# Reading a nanobody interface on CsoR

An arginine on a helix, with other basic residues and small nonpolar side chains nearby, marks this site on the copper-sensing transcriptional repressor CsoR from Dehalococcoides. The binder is a 115-residue nanobody.

Target sequence: MSKKHTHKQTRSVINRLSRIEGHIRAIKSMLEEERPCPEILIQLAAVKSAITKASRLVLEDHMESCLYQATKANAPEKEWENLKEALGKYVM

Starting nanobody: QVQLQESGGGLVQAGGSLRLSCAASGSISNVLYMTWYRQAPGKQREWVATMVINGLTIYASSVEGRFTLSRDNAKNTVYLQMNSLKPEDTAVYYCNLETGSSDYWGQGTQVTVSS

Predicted starting complex, target first:
């Protein structure tokens, strides 16, 4: 029997977060070096985009897990509510 | 569509150097990151180094000071200069290009550092 699915994107998300962490560290150094504000803002915008992409991967993985559990559960309405709650937090 | 070609891997003795190349072809726009990852046998893939928008370079702590990224804009190629190589740097190295919407991966190039 194949193993119960866990979050398949976990390693990818961790690697993306590691890269984001390094990027933020570099931005802190740029600030200490008094780099111009436009240069800082470009890097912050890139970090924001990278976080959004990591969040999409987490949400997609959660949605797959919820759909999988719903096909196996007697109460698929509960798994649907879990998904709606997660989507609300992501959009907020 | 973007295609990535990695090269420059090989066998080297500890303390030695190698230069990896990642050449990108195709329509390249909205590049956020050009990244090197590596994966040793039996280990998880890990982030190594990234060139970010406008040329800022960032490194994992395990390679900082030893590895250096550079770019040849005319050839759309990013280079990873690996100096002071250690046996623990042995891995398949992968190039990754991330845009706002898509990921592209190279095939990987083997780096083997003997003691």
């Amino acid at each position: 029997m194949s193993k119960k699915h866990t979050h398949k994107q976990t390693r990818s998300v961790i690697n993306r977060l590691s890269r984001i962490e390094g990027h933020i560290r570099a931005i802190k150094s740029m600030l200490e070096e008094e780099r111009p504000c436009p240069e800082i803002l470009i890097q912050l915008a890139a970090v924001k985009s990278a976080i959004t992409k990591a969040s999409r991967l987490v949400l997609e993985d959660h949605m797959e897990s919820c759909l999988y559990q719903a096909t196996k559960a007697n109460a698929p309405e509960k798994e649907w509510e879990n998904l709606k709650e997660a989507l609300g937090k992501y959009v907020m | 569509q973007v295609q990535l070609q990695e090269s420059g891997g090989g066998l080297v003795q500890a303390g030695g150097s190698l230069r990896l190349s990642c050449a990108a072809s195709g329509s390249i726009s909205n590049v956020l990151y050009m990244t090197w990852y590596r994966q040793a046998p039996g280990k998880q893939r890990e982030w190594v180094a990234t060139m970010v928008i406008n040329g800022l370079t960032i490194y994992a702590s395990s390679v900082e000071g030893r590895f250096t990224l550079s770019r040849d804009n005319a050839k759309n190629t990013v280079y990873l200069q690996m100096n002071s190589l250690k046996p623990e740097d042995t891995a398949v190295y992968y190039c990754n290009l991330e845009t706002g919407s898509s990921d592209y991966w190279g095939q990987g190039t083997q780096v083997t550092v003997s003691s």

Numbering runs sequentially along each chain and follows no antibody scheme. Every structure and every change in binding described here is computed, not measured.

That arginine is target Arg19, which initially meets the nanobody's framework and its CDR1, CDR2 and CDR3 loops. Each mutant is made from the running best and compared with it, beginning with the starting design.

## The CDR3 edge and the CDR2 face

Is predicted binding to the target preserved in the S101F mutant?

Prediction: Yes, essentially preserved. Ser101 in CDR3 only grazes target Lys53, whereas the longer phenylalanine rests against target Arg56. The new contact brings no clear advantage, and the starting design remains the running best.

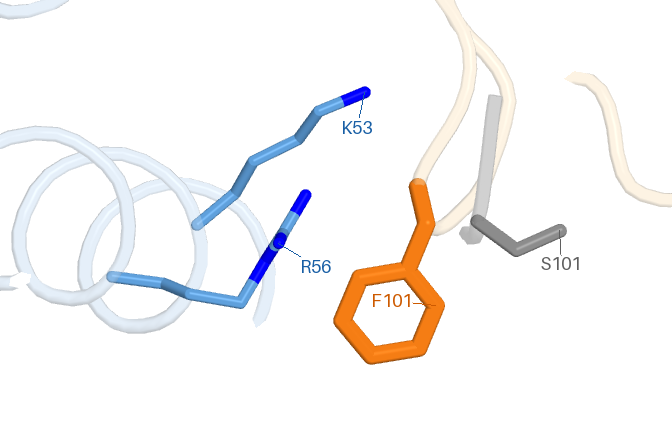
S101F, with the old side chain in gray, the new one in orange, and target Lys53 and Arg56 in blue. In every panel, a dashed line is a polar contact in that particular model; the text counts only contacts that most of the models share.

If V52D is made, would you expect a stronger or weaker binder?

Prediction: Weaker. Val52 in CDR2 lies against target His23, and the aspartate mutant cannot be placed reliably. A plausible cost is that a carboxylate must shed water to occupy a spot suited to a nonpolar group. Valine stays.

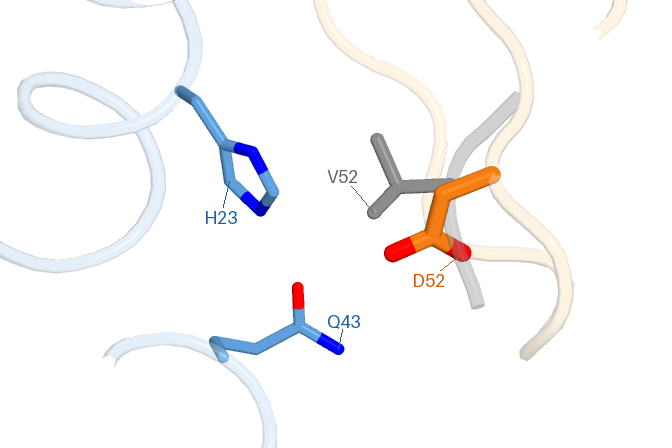
V52D beside target His23 and Gln43.

True or false: the mutant combining L56M and E98I is predicted to outperform the running best.

Prediction: False, it falls far short. Leu56 in CDR2 covers target Ala26, Met30 and Gln43, while Glu98 in CDR3 forms salt bridges with target Arg16, Arg19 and Lys53. The mutant has no dependable bound arrangement. Removing a negative charge from such basic surroundings is a likely cost, but the methionine may also contribute. Neither mutation is kept.

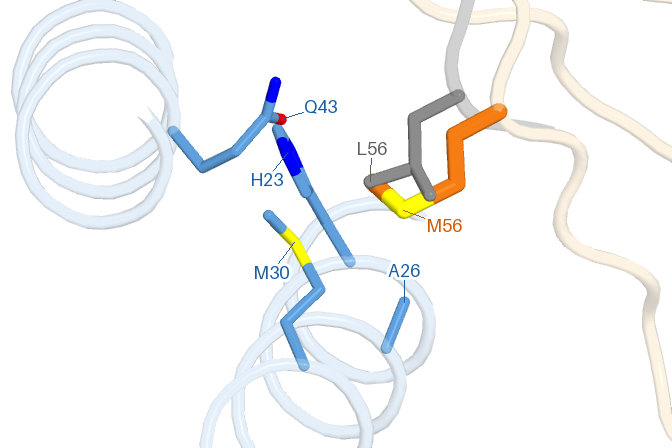
L56M among target His23, Ala26, Met30 and Gln43.

Is modelled binding preserved in the V52W mutant?

Prediction: No, it is greatly reduced. The compact valine against target His23 becomes a bulky indole, and how the nanobody then sits is uncertain. Tryptophan probably needs more room than this position offers, so the mutation is dropped.

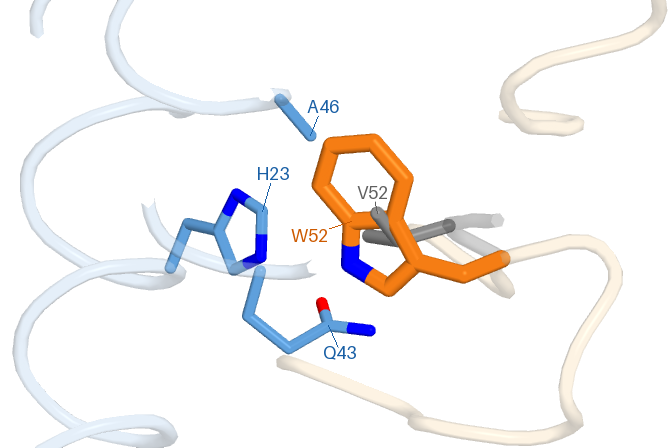
V52W with target His23, Gln43 and Ala46.

Would you expect V52N to make a stronger or weaker binder?

Prediction: Weaker. Asparagine offers target His23 a polar amide in place of valine's hydrocarbon, and again no trustworthy placement emerges. Since asparagine is neutral, charge alone cannot explain the losses at this position. Together they suggest a preference for a side chain both small and nonpolar, and Val52 stays.

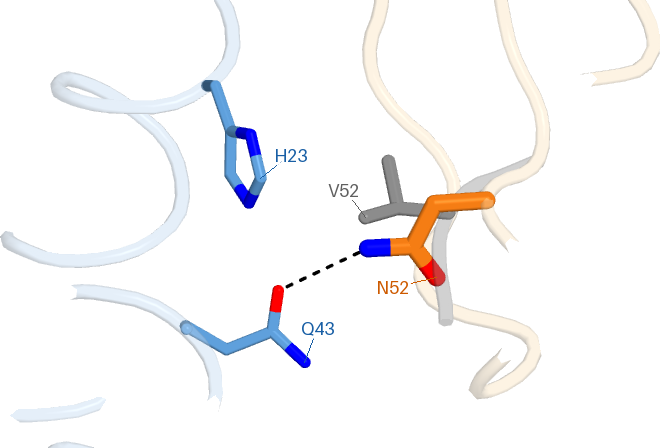
V52N next to target His23 and Gln43.

True or false: S101G is expected to bind better than the running best.

Prediction: False, the two roughly tie. Glycine gives up serine's glancing contact with target Lys53 and makes no lasting contact of its own. Elsewhere, nanobody Trp47 gains a backbone hydrogen bond to target Asn15. The serine side chain looks dispensable, but the running best is unchanged.

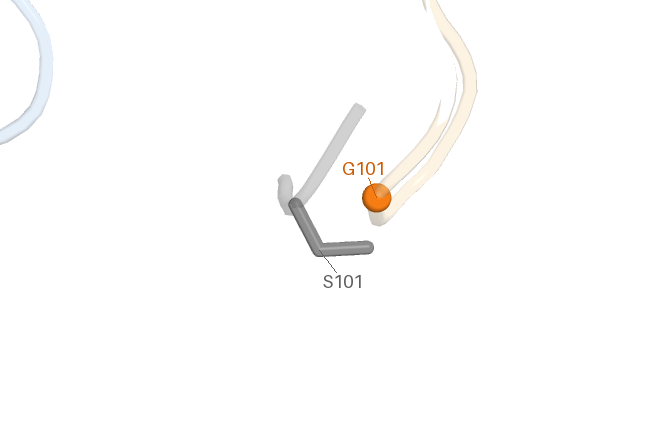
S101G, with no target residue close enough to be drawn.

Does predicted binding hold up in the S101A mutant?

Prediction: Yes, it is about the same. Alanine does not consistently reach the target, and nanobody Tyr37 loses its hydrogen bond to target Arg19 without evident cost. With large and tiny residues faring alike, position 101 appears peripheral. The starting design is still the running best.

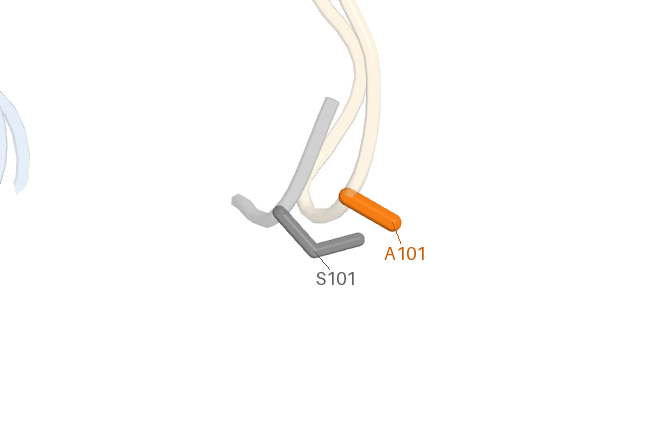
S101A, with no target residue near enough to show.

## CDR1 and CDR2 against the target helices

If Y33F is made, would you expect a stronger or weaker binder?

Prediction: Stronger. Tyr33 in CDR1 touches target Arg19, His23 and Ala50 and hydrogen bonds to that histidine. Phenylalanine keeps the Arg19 and Ala50 contacts but trades His23 for target Ala46. Nanobody Trp47 also gains a backbone hydrogen bond to target Asn15.

A ring without a hydroxyl may suit the alanine methyl groups better, and an interfacial hydrogen bond does not always repay the cost of taking its partners out of water. Y33F is carried forward.

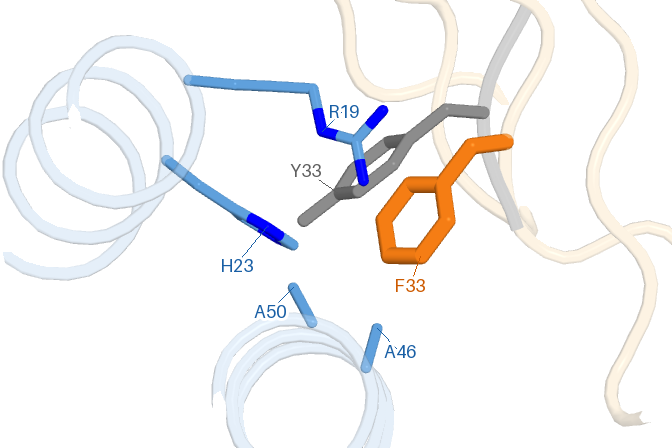
Y33F among target Arg19, His23, Ala46 and Ala50.

True or false: V52R together with I58T is predicted to beat the running best.

Prediction: False, it does far worse. In the running best, Val52 meets target His23, and Ile58 lies across target Arg19, Gly22 and His23. The mutant's placement is unresolved. A long, charged residue conflicts with the apparent preference at position 52, though threonine also removes nonpolar surface, and their effects cannot be separated. Both are discarded.

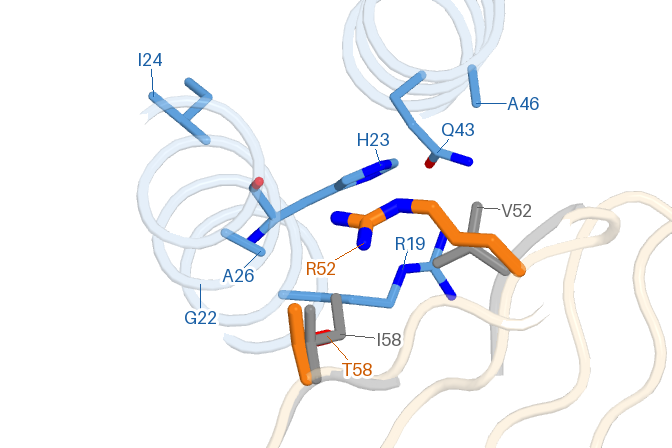
V52R and I58T laid onto the earlier design's pose, near target residues including Arg19, Gly22, His23 and Gln43.

Is computed binding preserved in the mutant carrying T50L and T99R?

Prediction: Preserved and improved. Leu50 in CDR2 leans on target Arg19, as threonine does before it. In CDR3, Arg99 loses Thr99's backbone hydrogen bond to target Lys53 and finds no stable partner.

Other contacts shift as well. Nanobody Leu32 reaches target Ala46, Ile58 reaches target Ala26, and Trp47 hydrogen bonds to target Ser18, while Phe33 leaves target Arg19 and Tyr37 leaves target Asn15. Leucine may better suit the hydrocarbon stem of target Arg19, but neither mutation is tested alone. Both enter the running best.

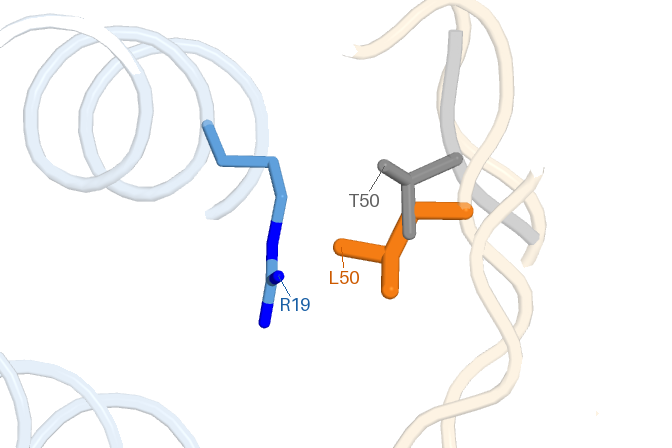
T50L beside target Arg19.

Would you expect the I58L mutant to bind more strongly or more weakly?

Prediction: More weakly. Ile58 in CDR2 spans target Gly22, His23 and Ala26, whereas leucine retains only His23. These side chains are isomers, which points to shape. Branching next to the backbone may fit the shallow surface that glycine leaves on the target helix. Leucine is not adopted.

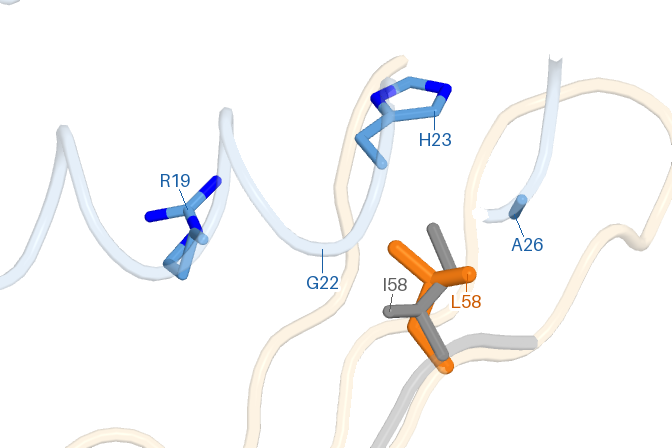
I58L with target Arg19, Gly22, His23 and Ala26.

True or false: F33I is predicted to outperform the running best.

Prediction: False, it underperforms by a wide margin. Phe33 rests on target Ala46 and Ala50, and the isoleucine mutant yields no reliable bound structure. Being nonpolar seems insufficient here, perhaps because a flat ring covers the alanines in a way a shorter, branched chain cannot. Phe33 stays.

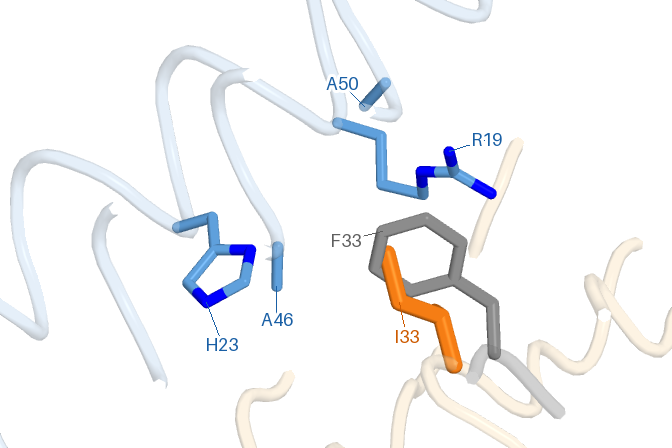
F33I near target Arg19, His23, Ala46 and Ala50.

Is predicted binding preserved in the I58V mutant?

Prediction: Preserved and improved. Valine holds on to target Gly22 and His23 but no longer reaches Ala26. Nanobody Arg45 also loses its backbone hydrogen bond to target Asn15, and Asp103 its salt bridge to target Arg16. These contacts do not explain the gain, although valine does keep the early branch that leucine lacks. I58V joins the running best.

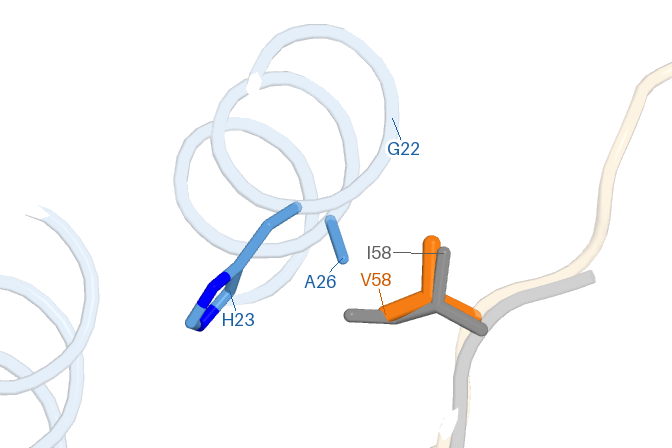
I58V alongside target Gly22, His23 and Ala26.

## The loops around target Ile42, Gln43 and Ala46

If I53R and D103T are made together, would you expect a stronger or weaker binder?

Prediction: Much weaker. In the running best, Ile53 in CDR2 makes a backbone hydrogen bond to target Gln43, and Asp103 in CDR3 pairs with target Lys53. The mutant's contacts are too uncertain to describe. Both mutations make the nanobody more positive, which may be unfavorable against a basic site, but neither can be singled out. Neither is kept.

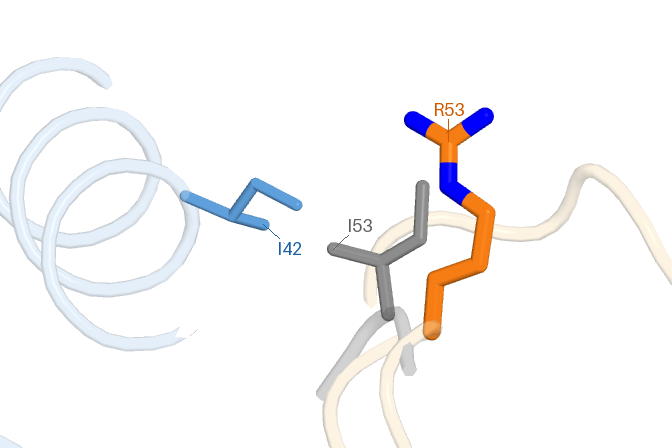
I53R laid onto the earlier design's pose, beside target Ile42.

True or false: L50S with N54D is expected to bind better than the running best.

Prediction: False, it binds far less well. Ser50 still touches target Arg19, but Asp54 only brushes target Ile42 and Gln43, whereas Asn54 sits against Ile42. Nanobody Leu32 and Phe33 both lose target Ala46, and Tyr37 loses its hydrogen bond to target Arg19.

New contacts from nanobody Tyr37 and Arg45 to target Asn15, and from Ile53 to target Ile42, do not compensate. Less nonpolar cover for the arginine, a charge beside the target isoleucine, or both could be responsible. The pair is dropped.

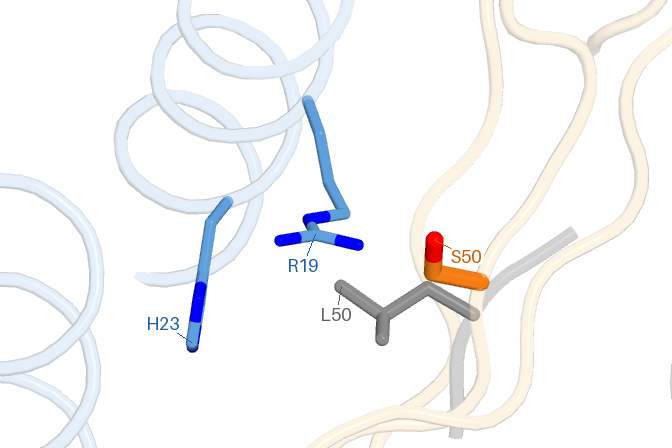
L50S with target Arg19 and His23.

Is modelled binding preserved when L32K is combined with V58I?

Prediction: No, it is sharply reduced. In CDR1, Leu32's contact with target Ala46 gives way to a hydrogen bond from lysine to target Ser49. Ile58 regains target Ala26, and nanobody Asp103 regains its salt bridge to target Arg16. Meanwhile, Leu50 loses target Arg19 and Val52 loses target Gln43.

V58I undoes an earlier improvement, but the size of the drop suggests that lysine adds a cost of its own. The running best keeps Leu32 and Val58.

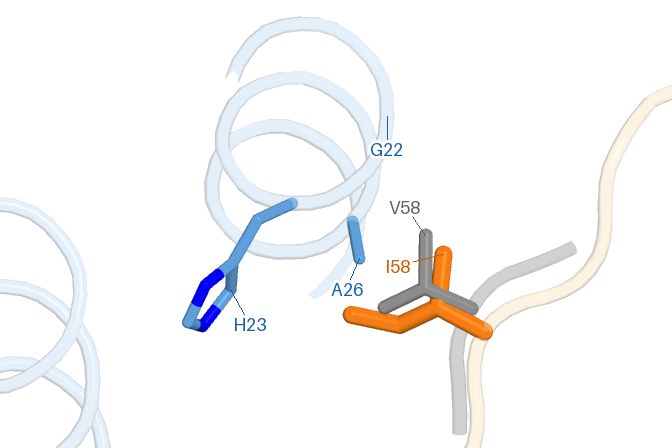
V58I by target Gly22, His23 and Ala26.

If L56Q is made, would you expect a stronger or weaker binder?

Prediction: Much weaker. Leu56 contacts target Ala26, Met30 and Gln43, and glutamine keeps only Gln43. Backbone hydrogen bonds from nanobody Trp47 to target Asn15 and from Ile53 to target Gln43 also disappear.

In exchange, Trp47 meets target Gly22, Val58 meets target Ala26, and Ser101 gains a backbone hydrogen bond to target Lys53. The likely problem is that a polar amide matches the alanine and methionine surface poorly. Leu56 stays.

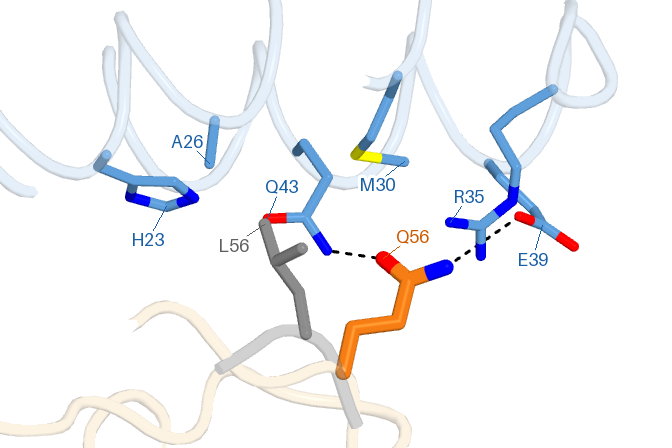
L56Q among target residues including His23, Ala26, Met30 and Gln43.

## The whole interface

The best design overall carries Y33F, T50L, I58V and T99R. It is predicted to bind far better than the starting nanobody, with moderate confidence in the modelled interface.

Final nanobody: QVQLQESGGGLVQAGGSLRLSCAASGSISNVLFMTWYRQAPGKQREWVALMVINGLTVYASSVEGRFTLSRDNAKNTVYLQMNSLKPEDTAVYYCNLERGSSDYWGQGTQVTVSS

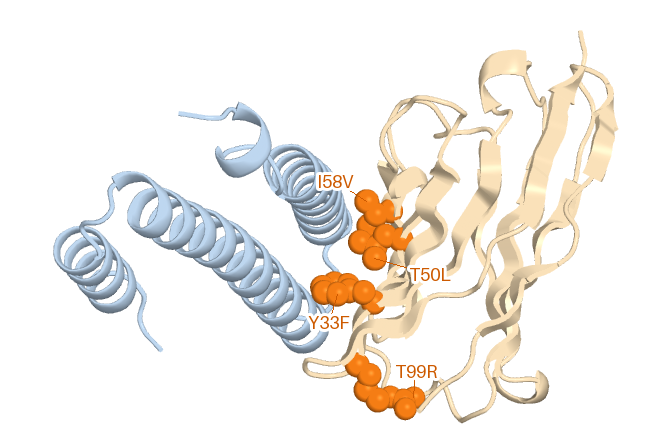
The final complex, with CsoR in pale blue, the nanobody in pale orange, and side chains that differ from the start as orange spheres.

The predictions favor a binder that surrounds target Arg19 with both polar and nonpolar partners. Nanobody Thr35 and Tyr37 supply hydrogen bonds, Trp47 and Leu50 supply packing, and Glu98 supplies a negative charge that also meets target Arg16 and Lys53. Nanobody Asp103 pairs with that lysine too. Support for Leu50 and the acidic residues comes only from contacts and paired mutations, and Arg99 has no demonstrated benefit of its own.

Along the neighboring helical surface, the predictions favor nonpolar side chains of particular shapes. These are phenylalanine at binder position 33 over target Ala46 and Ala50, valine at 52 against target His23, valine at 58 over target Gly22 and His23, and leucine at 56 on target Ala26 and Met30. Leucine at 32 also appears useful, on less direct evidence, while position 101 tolerates every replacement tried.

For predicted binding, avoid bulk or polarity at binder position 52, loss of the ring at 33, a polar amide at 56 and leucine at 58. More tentatively, avoid removing the acidic residues that face this basic site.